Engineer: This site on a DUF3489 domain-containing protein from Sphingomonadales mixes acidic and basic side chains with small hydrophobic patches. How does a nanobody cover the greasy parts while satisfying the charges beside them?
The target sequence is: MSRTTRKAAEQANTSPEPTTKIGTVTALLQRKIGATLAEMMDATGWQPHSTRAVLTGLRKKGHVLEKSKRDDATCYRIVELA
The starting nanobody is: QVQLQESGGGLVQAGGSLRLSCAASGSTSRINTMGWYRQAPGKLRELVAAINRFGQTNYADSVKGRFTISRDNAKNTVYLQMNSLKAEDTAVYYCNAYTIINGVIYEYWGQGTQVTVSS

Modelled complex:
Amino acid sequence: MSRTTRKAAEQANTSPEPTTKIGTVTALLQRKIGATLAEMMDATGWQPHSTRAVLTGLRKKGHVLEKSKRDDATCYRIVELA
Amino acid sequence: QVQLQESGGGLVQAGGSLRLSCAASGSTSRINTMGWYRQAPGKLRELVAAINRFGQTNYADSVKGRFTISRDNAKNTVYLQMNSLKAEDTAVYYCNAYTIINGVIYEYWGQGTQVTVSS
Repeated sequence: MSRTTRKAAEQANTSPEPTTKIGTVTALLQRKIGATLAEMMDATGWQPHSTRAVLTGLRKKGHVLEKSKRDDATCYRIVELA
Repeated sequence: QVQLQESGGGLVQAGGSLRLSCAASGSTSRINTMGWYRQAPGKLRELVAAINRFGQTNYADSVKGRFTISRDNAKNTVYLQMNSLKAEDTAVYYCNAYTIINGVIYEYWGQGTQVTVSS
């Protein structure tokens, strides 16, 4: 069983390992379910306005974001990377 | 490390109802989002419904108004109530969970449970 040296490869999927909070938000937005503002704020500790500003910045960089609704919350998803 | 166990699948007549359950075990305090995907023969796996730790839900358009996702935090269990079932709902239904640990997103899947809707 010498091939067992890859012991960490048993999980089905992982995101890229982000180095910044913007990287974490970008990874959340790439999930098929996307992310709500609350999810992005929880992952980063950011305030609502700072979180929305990041979304604007991602659009300016060329990412295409889709909005959808979850009951009383807006959900964002990257549907095309820049 | 999260393990997911589905139950509640089976055979049901069109127009009928089923309730799926998915119990999570292991490091469940880090679960950000749980949900259901389905895959019919010859088709790609598609999102059905998801719910996050704040109670915010997401549904595929094809199931809105018919399916309801809910979560029991005390039991670390998510439910999918499926009403007004149609033949096109026939698929293997998979439970899915995302965790976030130090900015890294981990994704987990159950083994699947068959739902078959007969006419």

Analyst: Each variant is compared with the parent, the best design so far. All structures and binding effects here are model predictions, not experimental findings. Mutations are always in the binder, which is numbered sequentially rather than by an antibody scheme.

Engineer: What comes of M34->D in CDR1 with I105->L in CDR3?

Analyst: Predicted binding is much stronger, and this becomes the parent. I105 hydrogen bonded through its backbone to target S15 and lay against S15, A27 and L28. In a shifted pose, L105 leaves S15 and covers A27, L28 and R31. Neither residue at 34 holds a steady contact, and binder T33 loses its hydrogen bond to target E39. Leucine may suit that helical surface better, but the mutations share the credit.

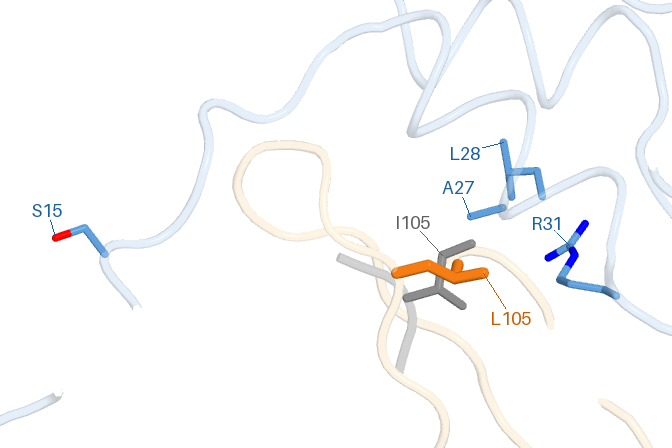
I105->L beside target S15, A27, L28 and R31, with the old side chain gray, the new one orange and target residues blue. Only one of the repeated predictions is pictured each time, with dashes for its possible hydrogen bonds; only those that persist from model to model count as bonds in the text.

Engineer: And G103->D in CDR3?

Analyst: It ranks worse, so the parent stays. The backbone hydrogen bond to target T24 persists, while aspartate adds packing on T20 and K21 and a salt bridge to K21. Those contacts look favorable and don't explain the drop.

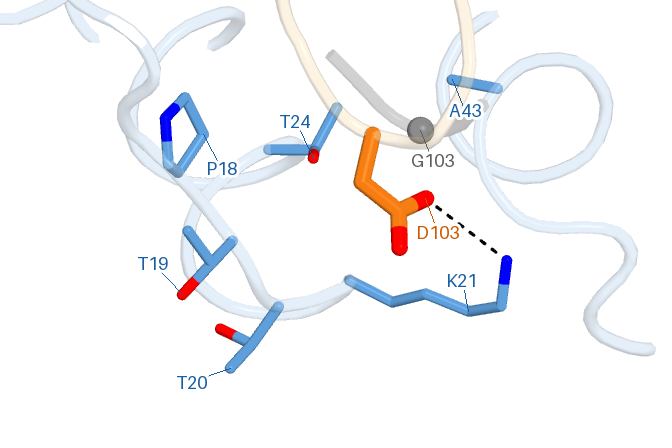
G103->D near target T20, K21 and T24, with the old binder laid onto the new pose.

Engineer: How about N32->S in CDR1 and T57->S in CDR2?

Analyst: Predicted binding is essentially unchanged, and neither is kept. Residue 32 gives up its hydrogen bond to target R31, only grazing it as serine. S57, like threonine, hydrogen bonds to target D71, and adds a backbone-to-backbone link. Threonine's methyl group seems dispensable.

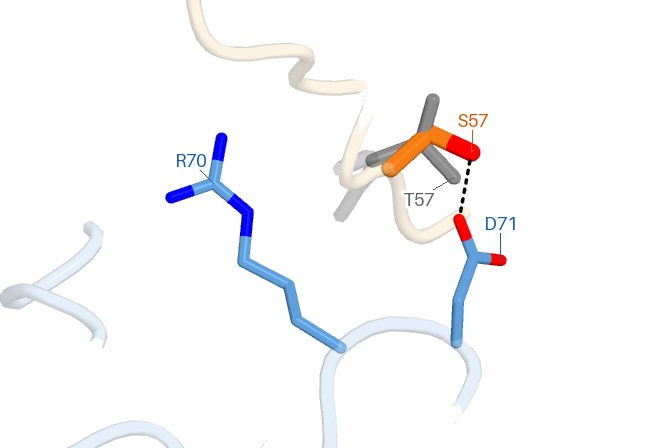
T57->S with target R70 and D71.

Engineer: What about S29->G in CDR1 with Q56->E in CDR2?

Analyst: The variant ranks about level with the parent, which stays. Position 29 has no lasting contact either way. Although the pose shifts, glutamate keeps glutamine's hydrogen bond to target T36 and its packing on T36, R70 and A73. Their similar shape may make the like charge of nearby target E39 tolerable.

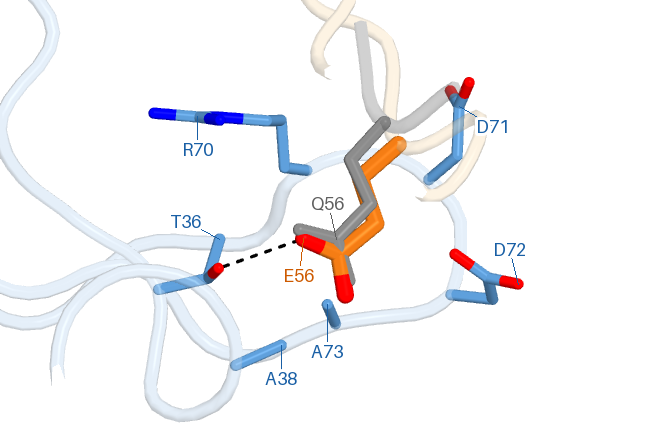
Q56->E among target T36, R70 and A73.

Engineer: Take F54->L in CDR2 with Y98->F in CDR3.

Analyst: By the model, it is about as likely to bind, and is set aside. Leucine covers target A38, E39 and D42 just as phenylalanine did, suggesting that an aromatic ring is optional. The pose moves, and residue 98 trades target I33 for L28 while staying on R31.

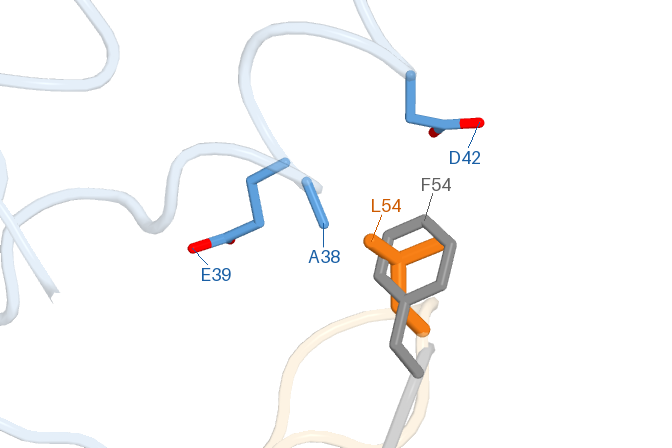
F54->L against target A38, E39 and D42.

Engineer: What happens with T33->N in CDR1 and G55->R in CDR2?

Analyst: Predicted binding is reduced, so both are dropped. Binder T33 hydrogen bonded to target R31 and rested on target I33; asparagine does neither steadily. Residue 55 only brushes target D71, even as arginine. The lost contacts are a plausible cause, though replacing a flexible glycine could also matter.

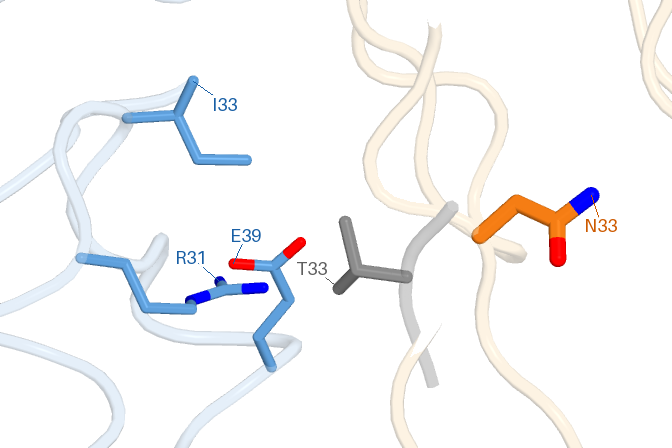
T33->N near target R31, I33 and E39.

Engineer: And N52->I with N58->H, in and beside the CDR2 loop?

Analyst: This ranks far worse and is discarded. In the parent, N52 hydrogen bonds to and packs against target E39, while N58 leans on target R70. The variant has no reliable pose, so its contacts are unknown, but an isoleucine side chain cannot donate that hydrogen bond.

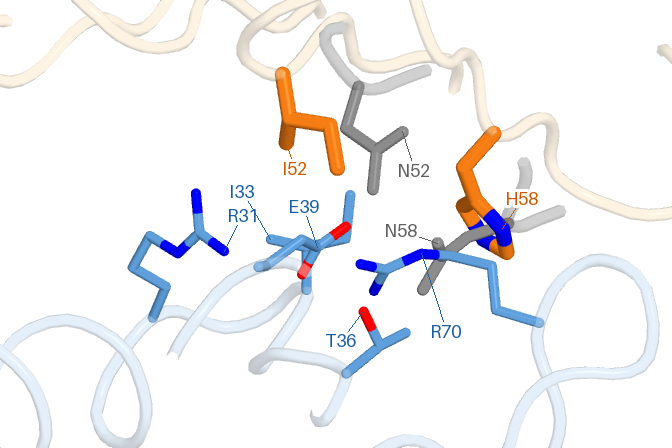
N52->I and N58->H with target T36, E39 and R70.

Engineer: What if those positions become charged, N52->K and N58->E?

Analyst: Predicted binding is much weaker, and the parent stands. On paper, lysine complements target E39 and glutamate complements R70, yet the model cannot place the binder with confidence. Opposite charges may be of little use if longer side chains don't fit.

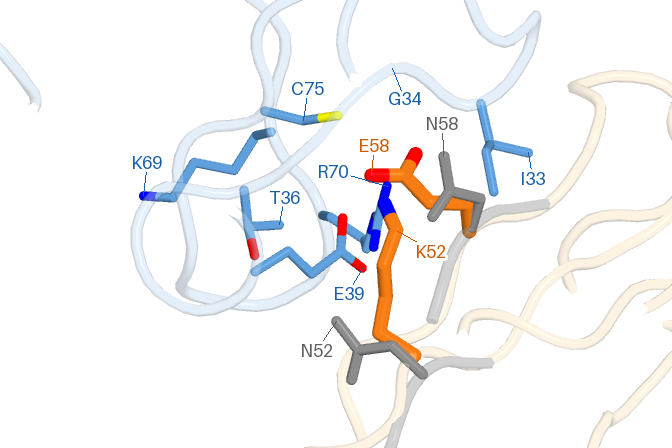
N52->K and N58->E near target E39 and R70, with the variant laid onto the parent's pose.

Engineer: How does N52->Y fare alone?

Analyst: It is far less likely to bind, by the model, and is not kept. No dependable pose emerges, and this time position 52 alone is responsible. Tyrosine can donate a hydrogen bond, but its ring probably cannot fit where asparagine meets target E39.

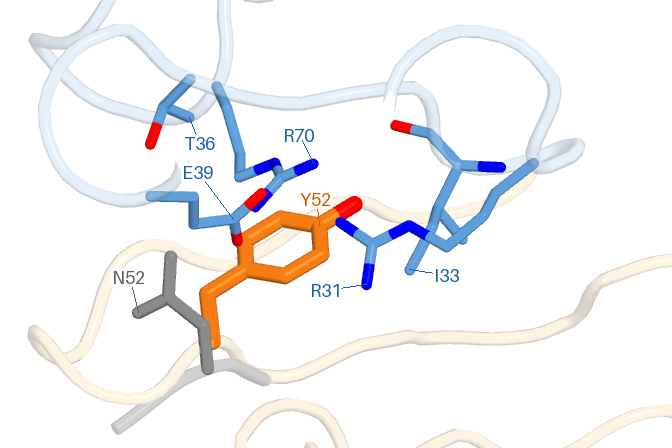
N52->Y near target T36, E39 and R70, with the variant overlaid on the parent's pose.

Engineer: What about Q56->K with I100->K in CDR3?

Analyst: Predicted binding falls sharply, so neither carries forward. Q56 hydrogen bonded to target T36 and I100 packed on target L28; the new arrangement is uncertain. Lysine could be unwelcome beside basic target R70, against hydrophobic L28, or both.

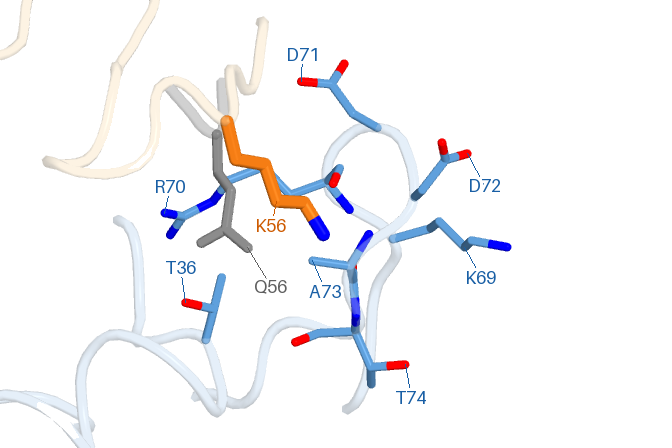
Q56->K near target T36, R70 and A73, with the variant laid onto the parent's pose.

Engineer: And F54->K by itself?

Analyst: It ranks far below the parent and is dropped. Phenylalanine lay across target A38, E39 and D42, whereas lysine yields no trustworthy pose. Since leucine was tolerated, this spot seems to want nonpolar cover for the carbon portions of those residues, despite their net negative charge.

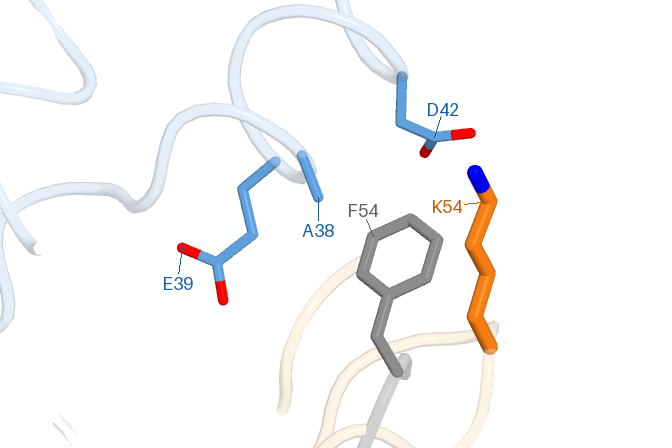
F54->K with target A38, E39 and D42.

Engineer: What does N52->I do alongside I100->T?

Analyst: Predicted binding is greatly reduced, leaving the parent in place. The pose is unresolved. Isoleucine removes the side-chain donor for target E39, and threonine offers less hydrophobic surface to target L28. Either could contribute.

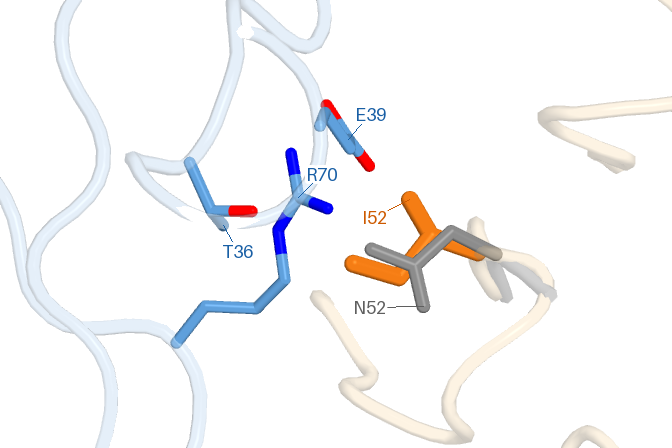
N52->I near target T36, E39 and R70, with the variant overlaid on the parent's pose.

Engineer: How about F54->P with Y98->L?

Analyst: The model finds it much less likely to bind, so both are discarded. No convincing pose remains. Proline may distort the loop over target A38, E39 and D42, while leucine removes the ring that lay on target R31 and I33. Their effects can't be separated.

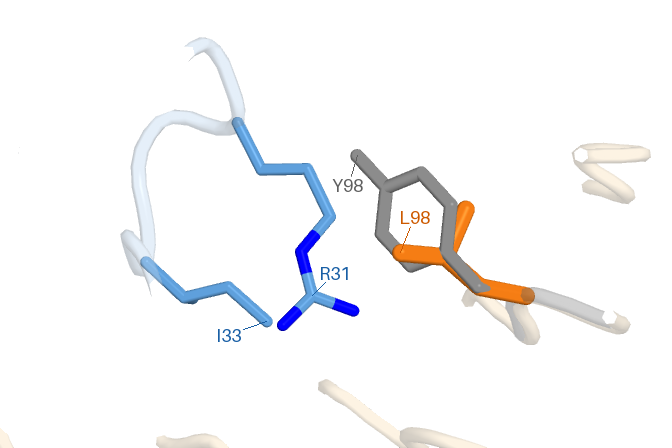
Y98->L near target R31 and I33, with the variant laid onto the parent's pose.

Engineer: And N52->T with N102->K in CDR3?

Analyst: Predicted binding is weaker, and the parent stays. In a shifted pose, threonine still packs on target E39 but lacks asparagine's hydrogen bond. Residue 102 stays peripheral, skimming target N13 instead of T19. A small side chain at 52 apparently preserves docking, and the missing bond may explain the decline.

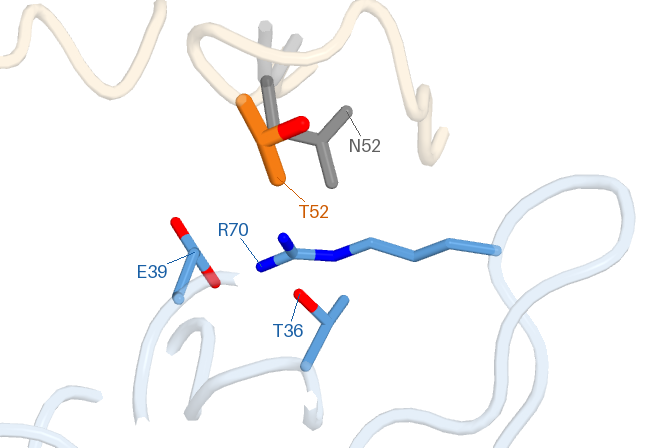
N52->T with target T36, E39 and R70.

Engineer: What comes of T57->W?

Analyst: Predicted binding is improved, and this is the new parent. Threonine already hydrogen bonded to target D71; tryptophan does too, and adds packing and a backbone-to-backbone bond. Binder Q56 swaps packing on target R70 for a backbone hydrogen bond. Serine also made the backbone link to D71, without a gain for its variant, so the ring's packing is the likelier explanation.

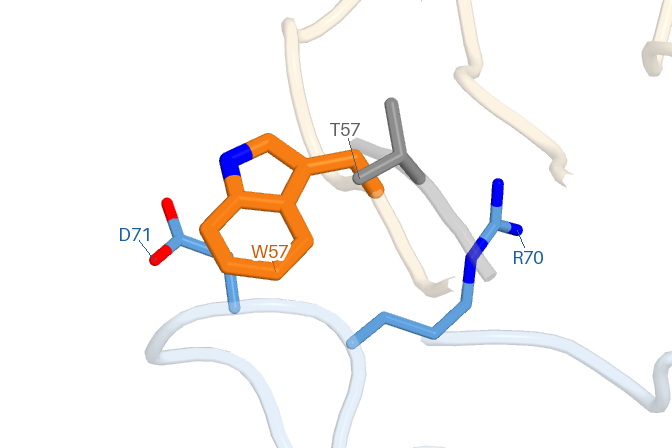
T57->W with target R70 and D71.

Engineer: What about W57->E with N102->L?

Analyst: It ranks far worse, so W57 stays. The model settles on no firm pose. Glutamate removes the ring and would put a negative charge by target D71, making it the likelier cause, since N102 had no steady contact. Leucine could still affect the shape of CDR3.

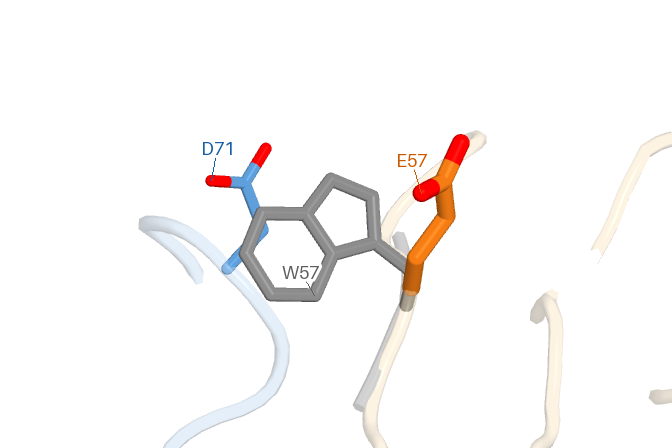
W57->E near target D71, with the variant overlaid on the parent's pose.

Engineer: And G103->D with E107->L, both in CDR3?

Analyst: By the model, this is more likely to bind, and both mutations are kept. D103 retains glycine's backbone hydrogen bond to target T24, packs on T20 and forms a salt bridge with K21. E107 had no stable partner, whereas leucine lies against target R31, plausibly along its carbon chain. G103->D alone ranked worse in the earlier parent, so the gain may come from L107, the pairing or the W57 background.

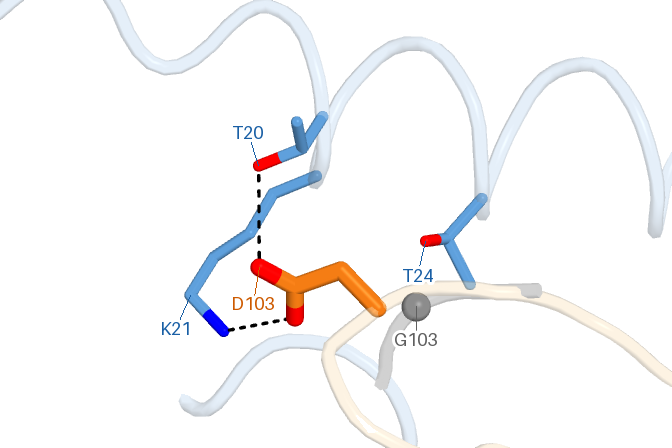
G103->D with target T20, K21 and T24.

Engineer: Which design comes out best overall?

Analyst: That one, carrying M34->D, T57->W, G103->D, I105->L and E107->L. It ranks far better than the start, with a confidently predicted interface.
Its sequence is: QVQLQESGGGLVQAGGSLRLSCAASGSTSRINTDGWYRQAPGKLRELVAAINRFGQWNYADSVKGRFTISRDNAKNTVYLQMNSLKAEDTAVYYCNAYTIINDVLYLYWGQGTQVTVSS

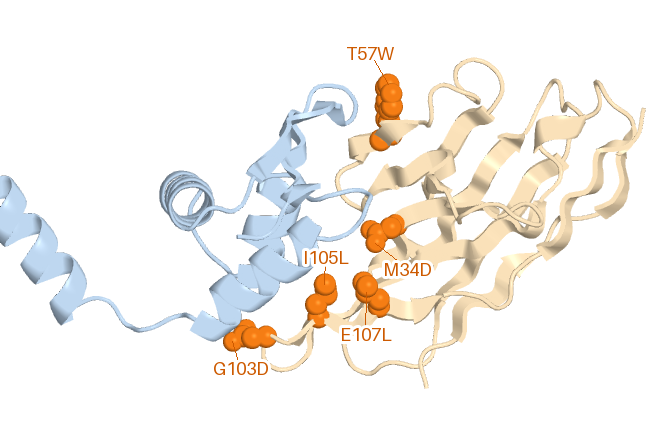
The whole final complex, with the target pale blue, the binder pale orange and side chains that differ from the start as orange spheres.

Engineer: So what does this target want from a binder?

Analyst: In CDR2, the predictions favor a compact hydrogen-bond donor, N52, at target E39, and a hydrophobic residue at 54, phenylalanine or leucine, over A38, E39 and D42. They favor glutamine or glutamate at 56 against target T36, and tryptophan at 57 on D71.

In CDR3, they favor an aromatic residue at 98 and aliphatic ones at 100, 105 and 107, together covering target T24, A27, L28, R31 and A43. Salt bridges complete the modelled interface: binder R30 and R53 to target D42, binder D34 to target R31, and binder D103 to target K21. None is shown to help on its own.

The predictions argue against tyrosine at 52 and lysine at 54. From paired mutations, they less certainly disfavor other replacements for N52, asparagine at 33, proline at 54, glutamate at 57, and lysine at 56 or 100. Above all, they discourage giving up a fitted hydrogen bond or hydrophobic contact merely to match a nearby charge.